A lysine sits just beyond a pair of glycines, on a loop leading out of a helix in the target, a Thoeris anti-defense 2-like domain-containing protein. The binder is an antibody Fv, numbered sequentially along each chain. All structures here are computed, and so is every verdict on binding; nothing is measured.

The target sequence: MNFGEALHVLEQGGKVQRTGWNGNGMWLELQVPDEHSKMTLPYIFLSYPADAKNTPGARVPWAPSQTDVLAKDWQVV

The starting design and first baseline: VH: QVQLVQSGAEVKKPGASVKVSCKAFGYTSTNNIMHWVRQAPGQGLEWVGWINPDSGRTRYAQKFQGRVTMTRDTSISTAYMELSRLRSDDTAVYYCARLIIYEPALYLQYWGQGTMVTVSS VL: DIQMTQSPSSVSASVGDRVTIACQASQSISSYLNWYQQRPGKAPQLLIYKASTLQSGVPSRFSGSGSGTDFTLTINSLQPEDFATYYCQQTDKIPWTFGGGTKLEIK

Rank heavy-chain T30L with light-chain D92Y against the baseline: which is predicted to bind more strongly? The baseline is, so both substitutions are dropped. They put larger, more hydrophobic side chains in CDR-H1 and CDR-L3, but the starting design has no reliable pose, so contacts cannot explain the decline.

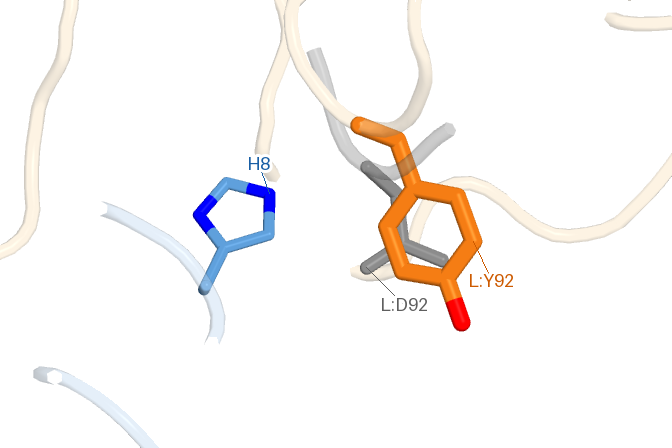
Light-chain D92Y near target His8, with the old side chain gray, the new one orange and the target blue. Only one of the repeated predictions is pictured each time, with dashes for its possible hydrogen bonds; the discussion ignores those that don't recur across predictions.

Can heavy-chain E103Y be regarded as beneficial for engaging the target? No, it is predicted to be inconsequential, and glutamate stays. With either an acid or an aromatic ring at this CDR-H3 position, the antibody's placement remains uncertain.

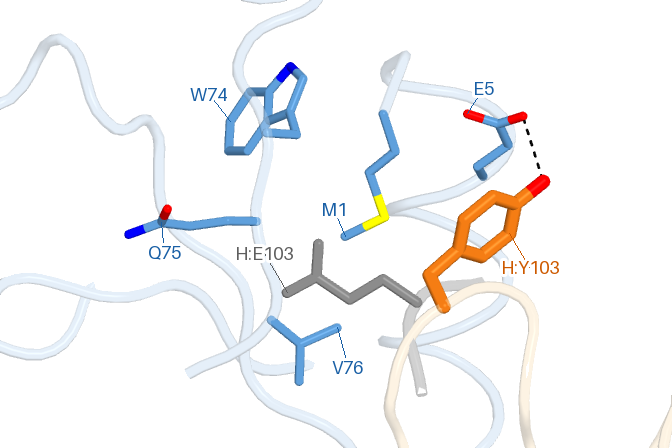
Heavy-chain E103Y with target Met1, Glu5, Trp74, Gln75 and Val76.

Does light-chain W96L leave binding better or worse than the baseline? Worse, by prediction, so tryptophan is kept. Leucine removes a broad ring and a hydrogen-bond donor from CDR-L3, though neither design docks clearly enough to show whether either matters.

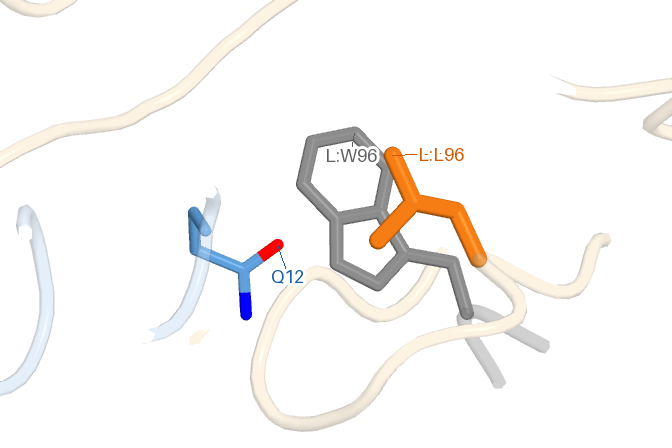
Light-chain W96L near target Gln12.

Does heavy-chain N52D favour or disfavour binding? It greatly favours predicted binding and becomes the baseline. A defined pose emerges, in which heavy-chain Asp52 in CDR-H2 forms a salt bridge with target Lys15. Aspartate is nearly the same shape as asparagine, so the added charge is the likely cause. Target Glu29 is also close, but attraction to the lysine appears to outweigh that repulsion.

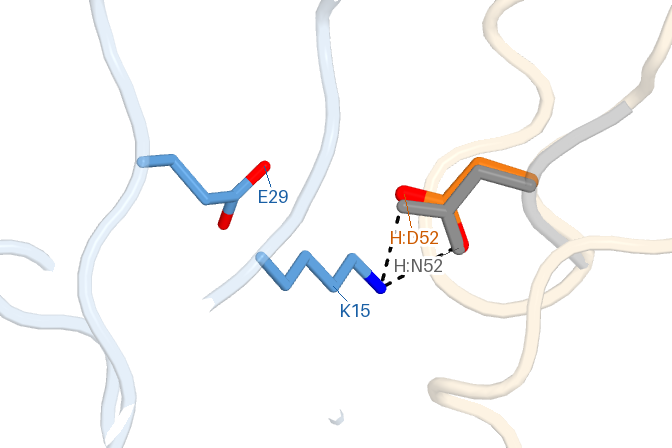
Heavy-chain N52D with target Lys15 and Glu29, the old binder laid onto the new pose.

Set heavy-chain E103D with L106I against the baseline: which should bind more strongly? The baseline is predicted to, and it stays. In CDR-H3, Glu103 makes a backbone-to-backbone hydrogen bond with target Val76, while Leu106 lies against target Val9 and Val76. In the variant the pose moves, with Asp103 meeting target Met1 and Ile106 meeting target Gln12. Heavy-chain Asp54 also loses its salt bridge to target Arg59. Fresh packing elsewhere apparently fails to compensate, but neither substitution can be blamed alone.

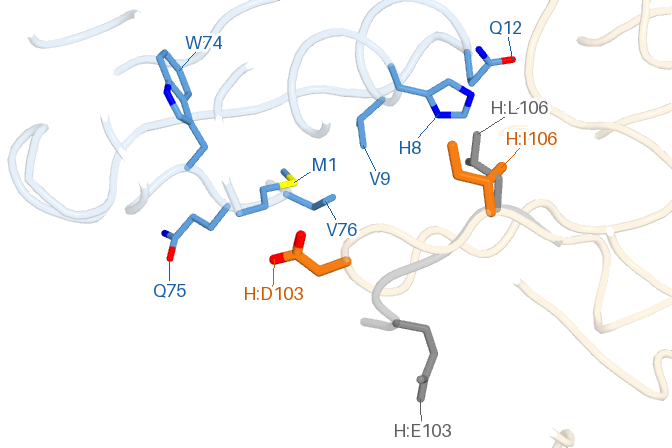
Heavy-chain E103D and L106I with target Met1, Val9, Gln12 and Val76, the old binder laid onto the new pose.

Can heavy-chain Y102D with light-chain T91Y be counted as beneficial? Yes, predicted binding improves, and both are carried forward. Heavy-chain Tyr102 rests on target Gln75 and bonds backbone to backbone with target Val76, whereas Asp102 finds no lasting partner. In CDR-L3, the backbone hydrogen bond from position 91 moves from target Gln12 to His8, and the new tyrosine also packs against that histidine.

The pose shifts too. Heavy-chain Asp54 exchanges target Arg59 for Lys15, and heavy-chain Trp50 bonds to the backbone of target Gln12, while packing on target Trp27 and Val77 is lost. The benefit may come from this rearrangement as much as from either side chain.

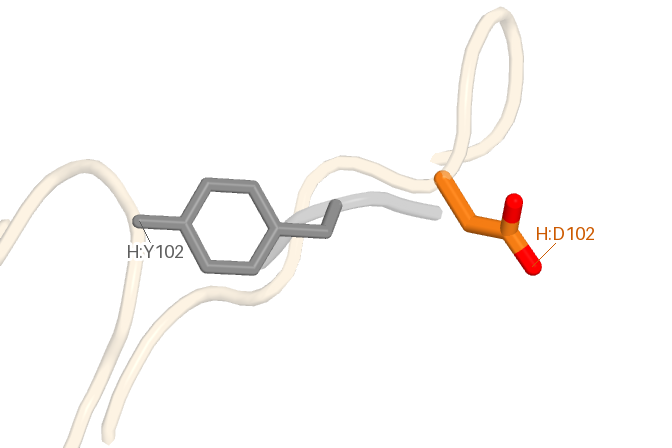
Heavy-chain Y102D, the old binder laid onto the new pose, with no target residue near enough to draw.

Does heavy-chain R59Q with light-chain D92E leave binding better or worse? Neither; modelled binding looks about equal, and the baseline stands. Heavy-chain position 59 touches target Val32 either way, and light-chain position 92 keeps its backbone hydrogen bonds to target His8 and Gln12, which plausibly care little about side-chain length. Heavy-chain Arg57 gains packing on target Glu29, while heavy-chain Trp50 loses its hydrogen bond.

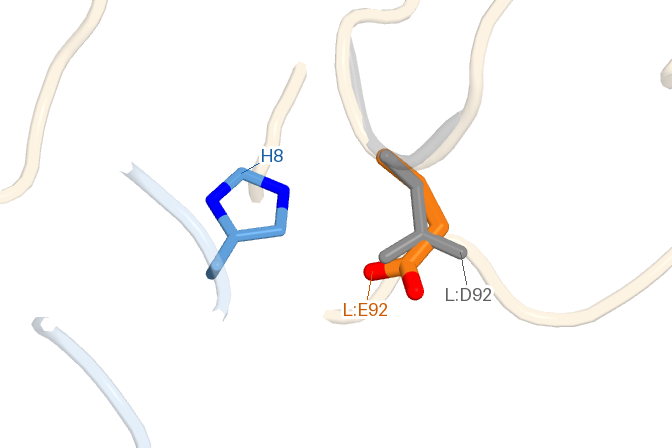
Light-chain D92E near target His8.

Does heavy-chain R57D with light-chain W96L favour or disfavour binding? It strongly disfavours predicted binding, and both are discarded. In the baseline, heavy-chain Arg57 in CDR-H2 pairs with target Glu29 and bonds to the backbone of target Gly13, while light-chain Trp96 bonds to target Gln12. The variant has no dependable pose at all. Aspartate would probably repel the glutamate, and leucine's side chain cannot donate a hydrogen bond, so both may contribute.

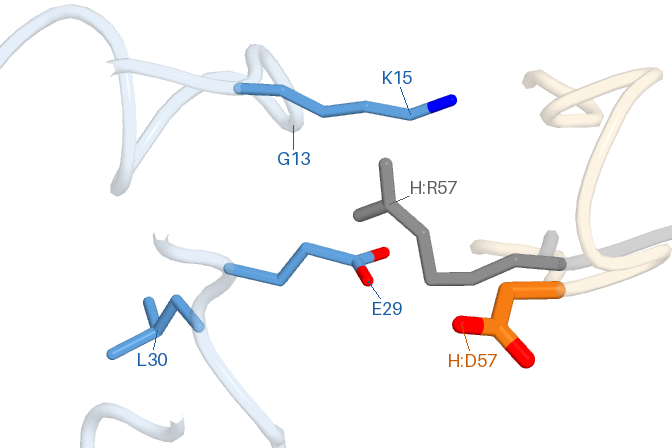
Heavy-chain R57D with target Gly13, Lys15 and Glu29, the variant laid onto the earlier pose.

Rank heavy-chain I33L with E103G against the baseline: which binds more strongly? The variant appears stronger in the prediction and becomes the baseline. In CDR-H1, Ile33 only grazes target Gly13, whereas Leu33 settles against it. In CDR-H3, Gly103 gives up most of the glutamate's contact with target Met1, Gln75 and Val76, including a hydrogen bond, but neighbouring Pro104 now packs on target Met1. Leucine may fit the exposed target backbone better, and glycine may let its own loop relax; this round cannot separate the two.

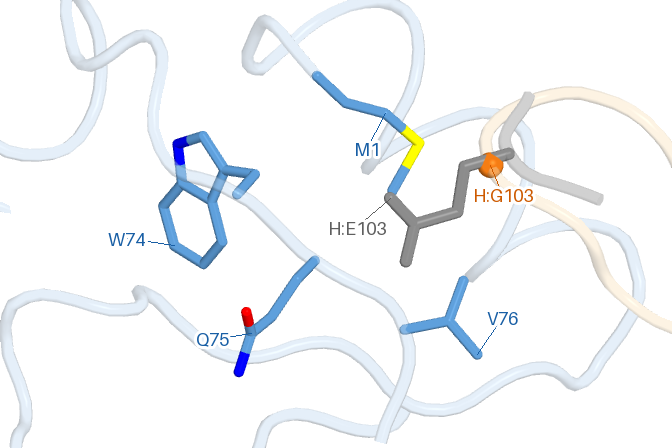
Heavy-chain E103G with target Met1, Trp74, Gln75 and Val76.

Can heavy-chain G103R be regarded as beneficial? No, it is predicted to be highly detrimental, and glycine stays. For all its length, arginine only brushes target Met1, Gln75 and Val76, and heavy-chain Arg57 loses its bond to the backbone of target Gly13. The added bulk or charge may unsettle the wider fit while offering little locally.

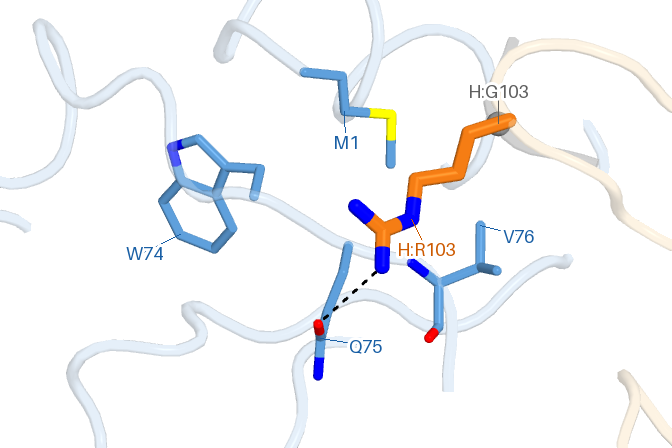
Heavy-chain G103R with target Met1, Trp74, Gln75 and Val76.

Does heavy-chain L33I with P104A leave binding better or worse? Worse, as computed, so neither is kept. Heavy-chain Ile33 again scarcely reaches target Gly13. Heavy-chain Ala104 retains the proline's contact with target Glu5 but loses Met1, and light-chain Ile94 comes away from target Gln12. Thinner packing is a reasonable explanation, though the share of each substitution is unknown.

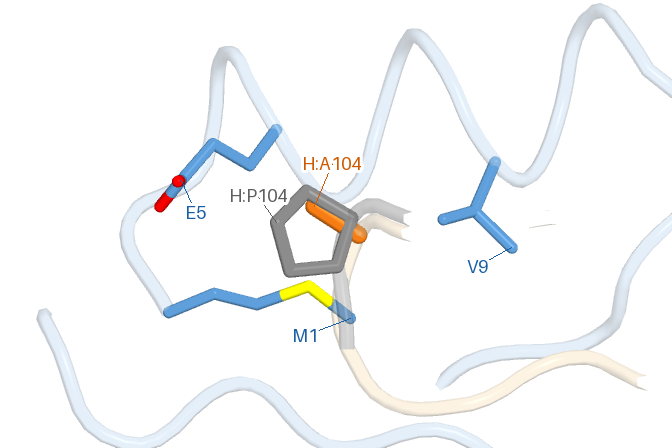
Heavy-chain P104A with target Met1, Glu5 and Val9.

Does heavy-chain L33Y with D52Y favour or disfavour binding? It heavily disfavours modelled binding, and the baseline holds. Heavy-chain Tyr33 still covers target Gly13 and even bonds to its backbone, but heavy-chain Tyr52 merely leans on target Lys15 where aspartate makes a salt bridge. Elsewhere in the heavy chain, Asp54 loses its bridge to that lysine, Arg57 its bond to target Gly13, and Ile101 its packing on target Val9. Lost charge pairing is a likely cost, perhaps compounded by crowding from the rings.

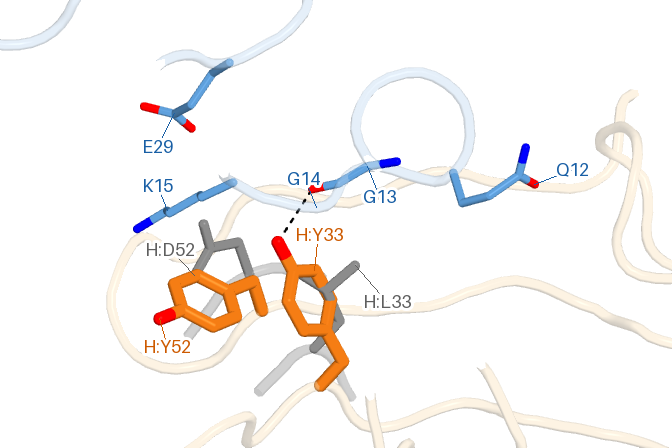
Heavy-chain L33Y and D52Y with target Gly13, Lys15 and Glu29.

Compare light-chain Y32V and Y91F with the baseline: which is expected to bind more strongly? The baseline, so both tyrosines remain. Tyr32 in CDR-L1 lies against target His8, which the shorter valine hardly reaches. Light-chain Phe91 preserves both the packing and the backbone bond to that histidine. This points toward the missing ring at position 32, without excluding a role for the hydroxyl at 91.

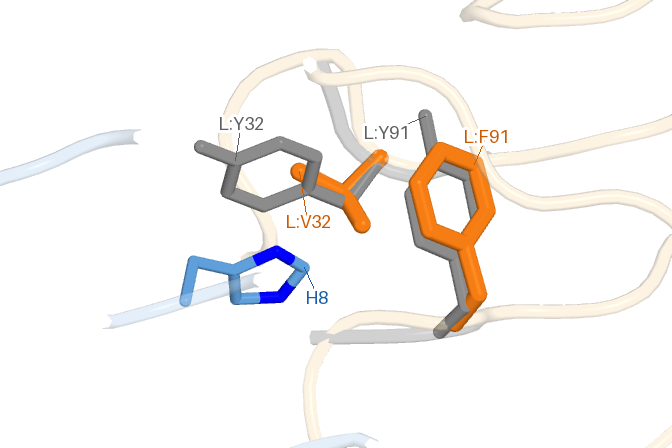
Light-chain Y32V and Y91F around target His8.

Can heavy-chain N31D be considered beneficial? No, it makes no clear predicted difference, and asparagine stays. Asn31 in CDR-H1 touches target Lys15 and bonds to its backbone, while aspartate holds no consistent contact. The contacts do not explain why this loss is tolerated, but adding an acid near a lysine evidently guarantees no salt bridge.

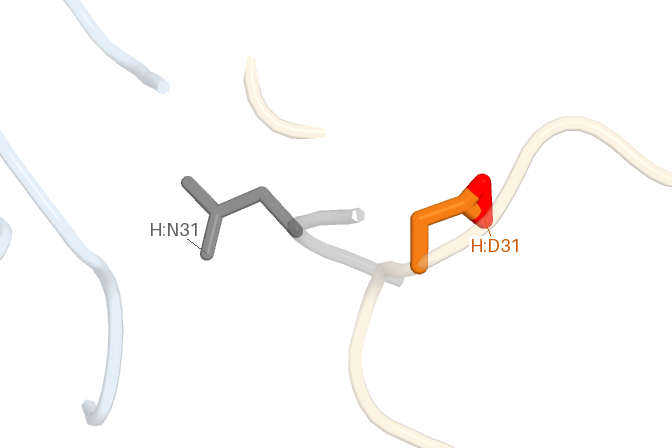
Heavy-chain N31D, the old binder laid onto the new pose, with no target residue near enough to draw.

Does heavy-chain N31H with G103I leave binding better or worse? Far worse, by prediction, and both are dropped. Heavy-chain His31 bonds to target Lys15 through its own backbone and packs on target Trp27 and Val77, while heavy-chain Ile103 meets target Val76. However, heavy-chain Pro104 parts from target Glu5, and light-chain Ile94 from target Gln12. The new contacts may come at the expense of the grip on the helix. That would fit the cost of replacing glycine with arginine, although the histidine could also contribute.

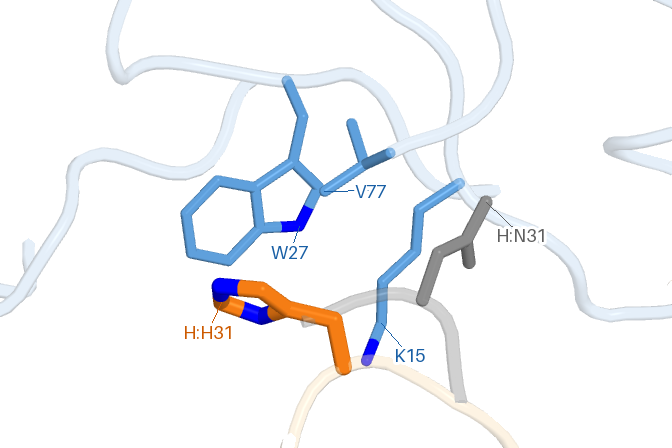
Heavy-chain N31H with target Lys15, Trp27 and Val77, the old binder laid onto the new pose.

The best design overall carries heavy-chain I33L, N52D, Y102D and E103G with light-chain T91Y. It has a confidently modelled interface and is predicted to bind far better than the start.

Its sequence: VH: QVQLVQSGAEVKKPGASVKVSCKAFGYTSTNNLMHWVRQAPGQGLEWVGWIDPDSGRTRYAQKFQGRVTMTRDTSISTAYMELSRLRSDDTAVYYCARLIIDGPALYLQYWGQGTMVTVSS VL: DIQMTQSPSSVSASVGDRVTIACQASQSISSYLNWYQQRPGKAPQLLIYKASTLQSGVPSRFSGSGSGTDFTLTINSLQPEDFATYYCQQYDKIPWTFGGGTKLEIK

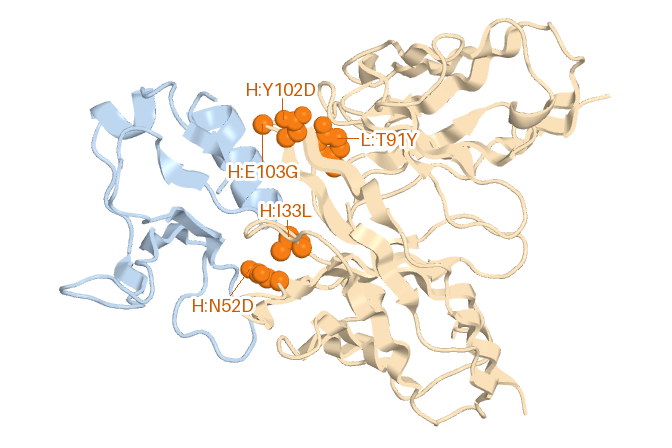
The final complex, with the target pale blue, the binder pale orange and the side chains that differ from the start as orange spheres.

The predictions favour, above all, complementary charges in heavy-chain CDR-H2: Asp52 and Asp54 for target Lys15, and Arg57 for target Glu29. Asp52 is the only gain traced to a single substitution. Beside these, heavy-chain Leu33 and Trp50 supply hydrophobic cover for target Gly13.

Along the helix, the favoured design offers light-chain Tyr32 and Tyr91 as rings against target His8, and light-chain Trp96 as a hydrogen-bond donor to target Gln12. In CDR-H3 it pairs a tiny Gly103 with nonpolar neighbours, Ile101 on target Val9 and Val76 and Pro104 on target Met1 and Glu5. Heavy-chain positions 31 and 59 and light-chain position 92 appear to tolerate mild changes.

The predictions argue against removing or reversing the charges facing target Lys15 and Glu29, trimming the light-chain aromatics, or replacing heavy-chain Gly103 with something bulky, even when the replacement adds a contact of its own.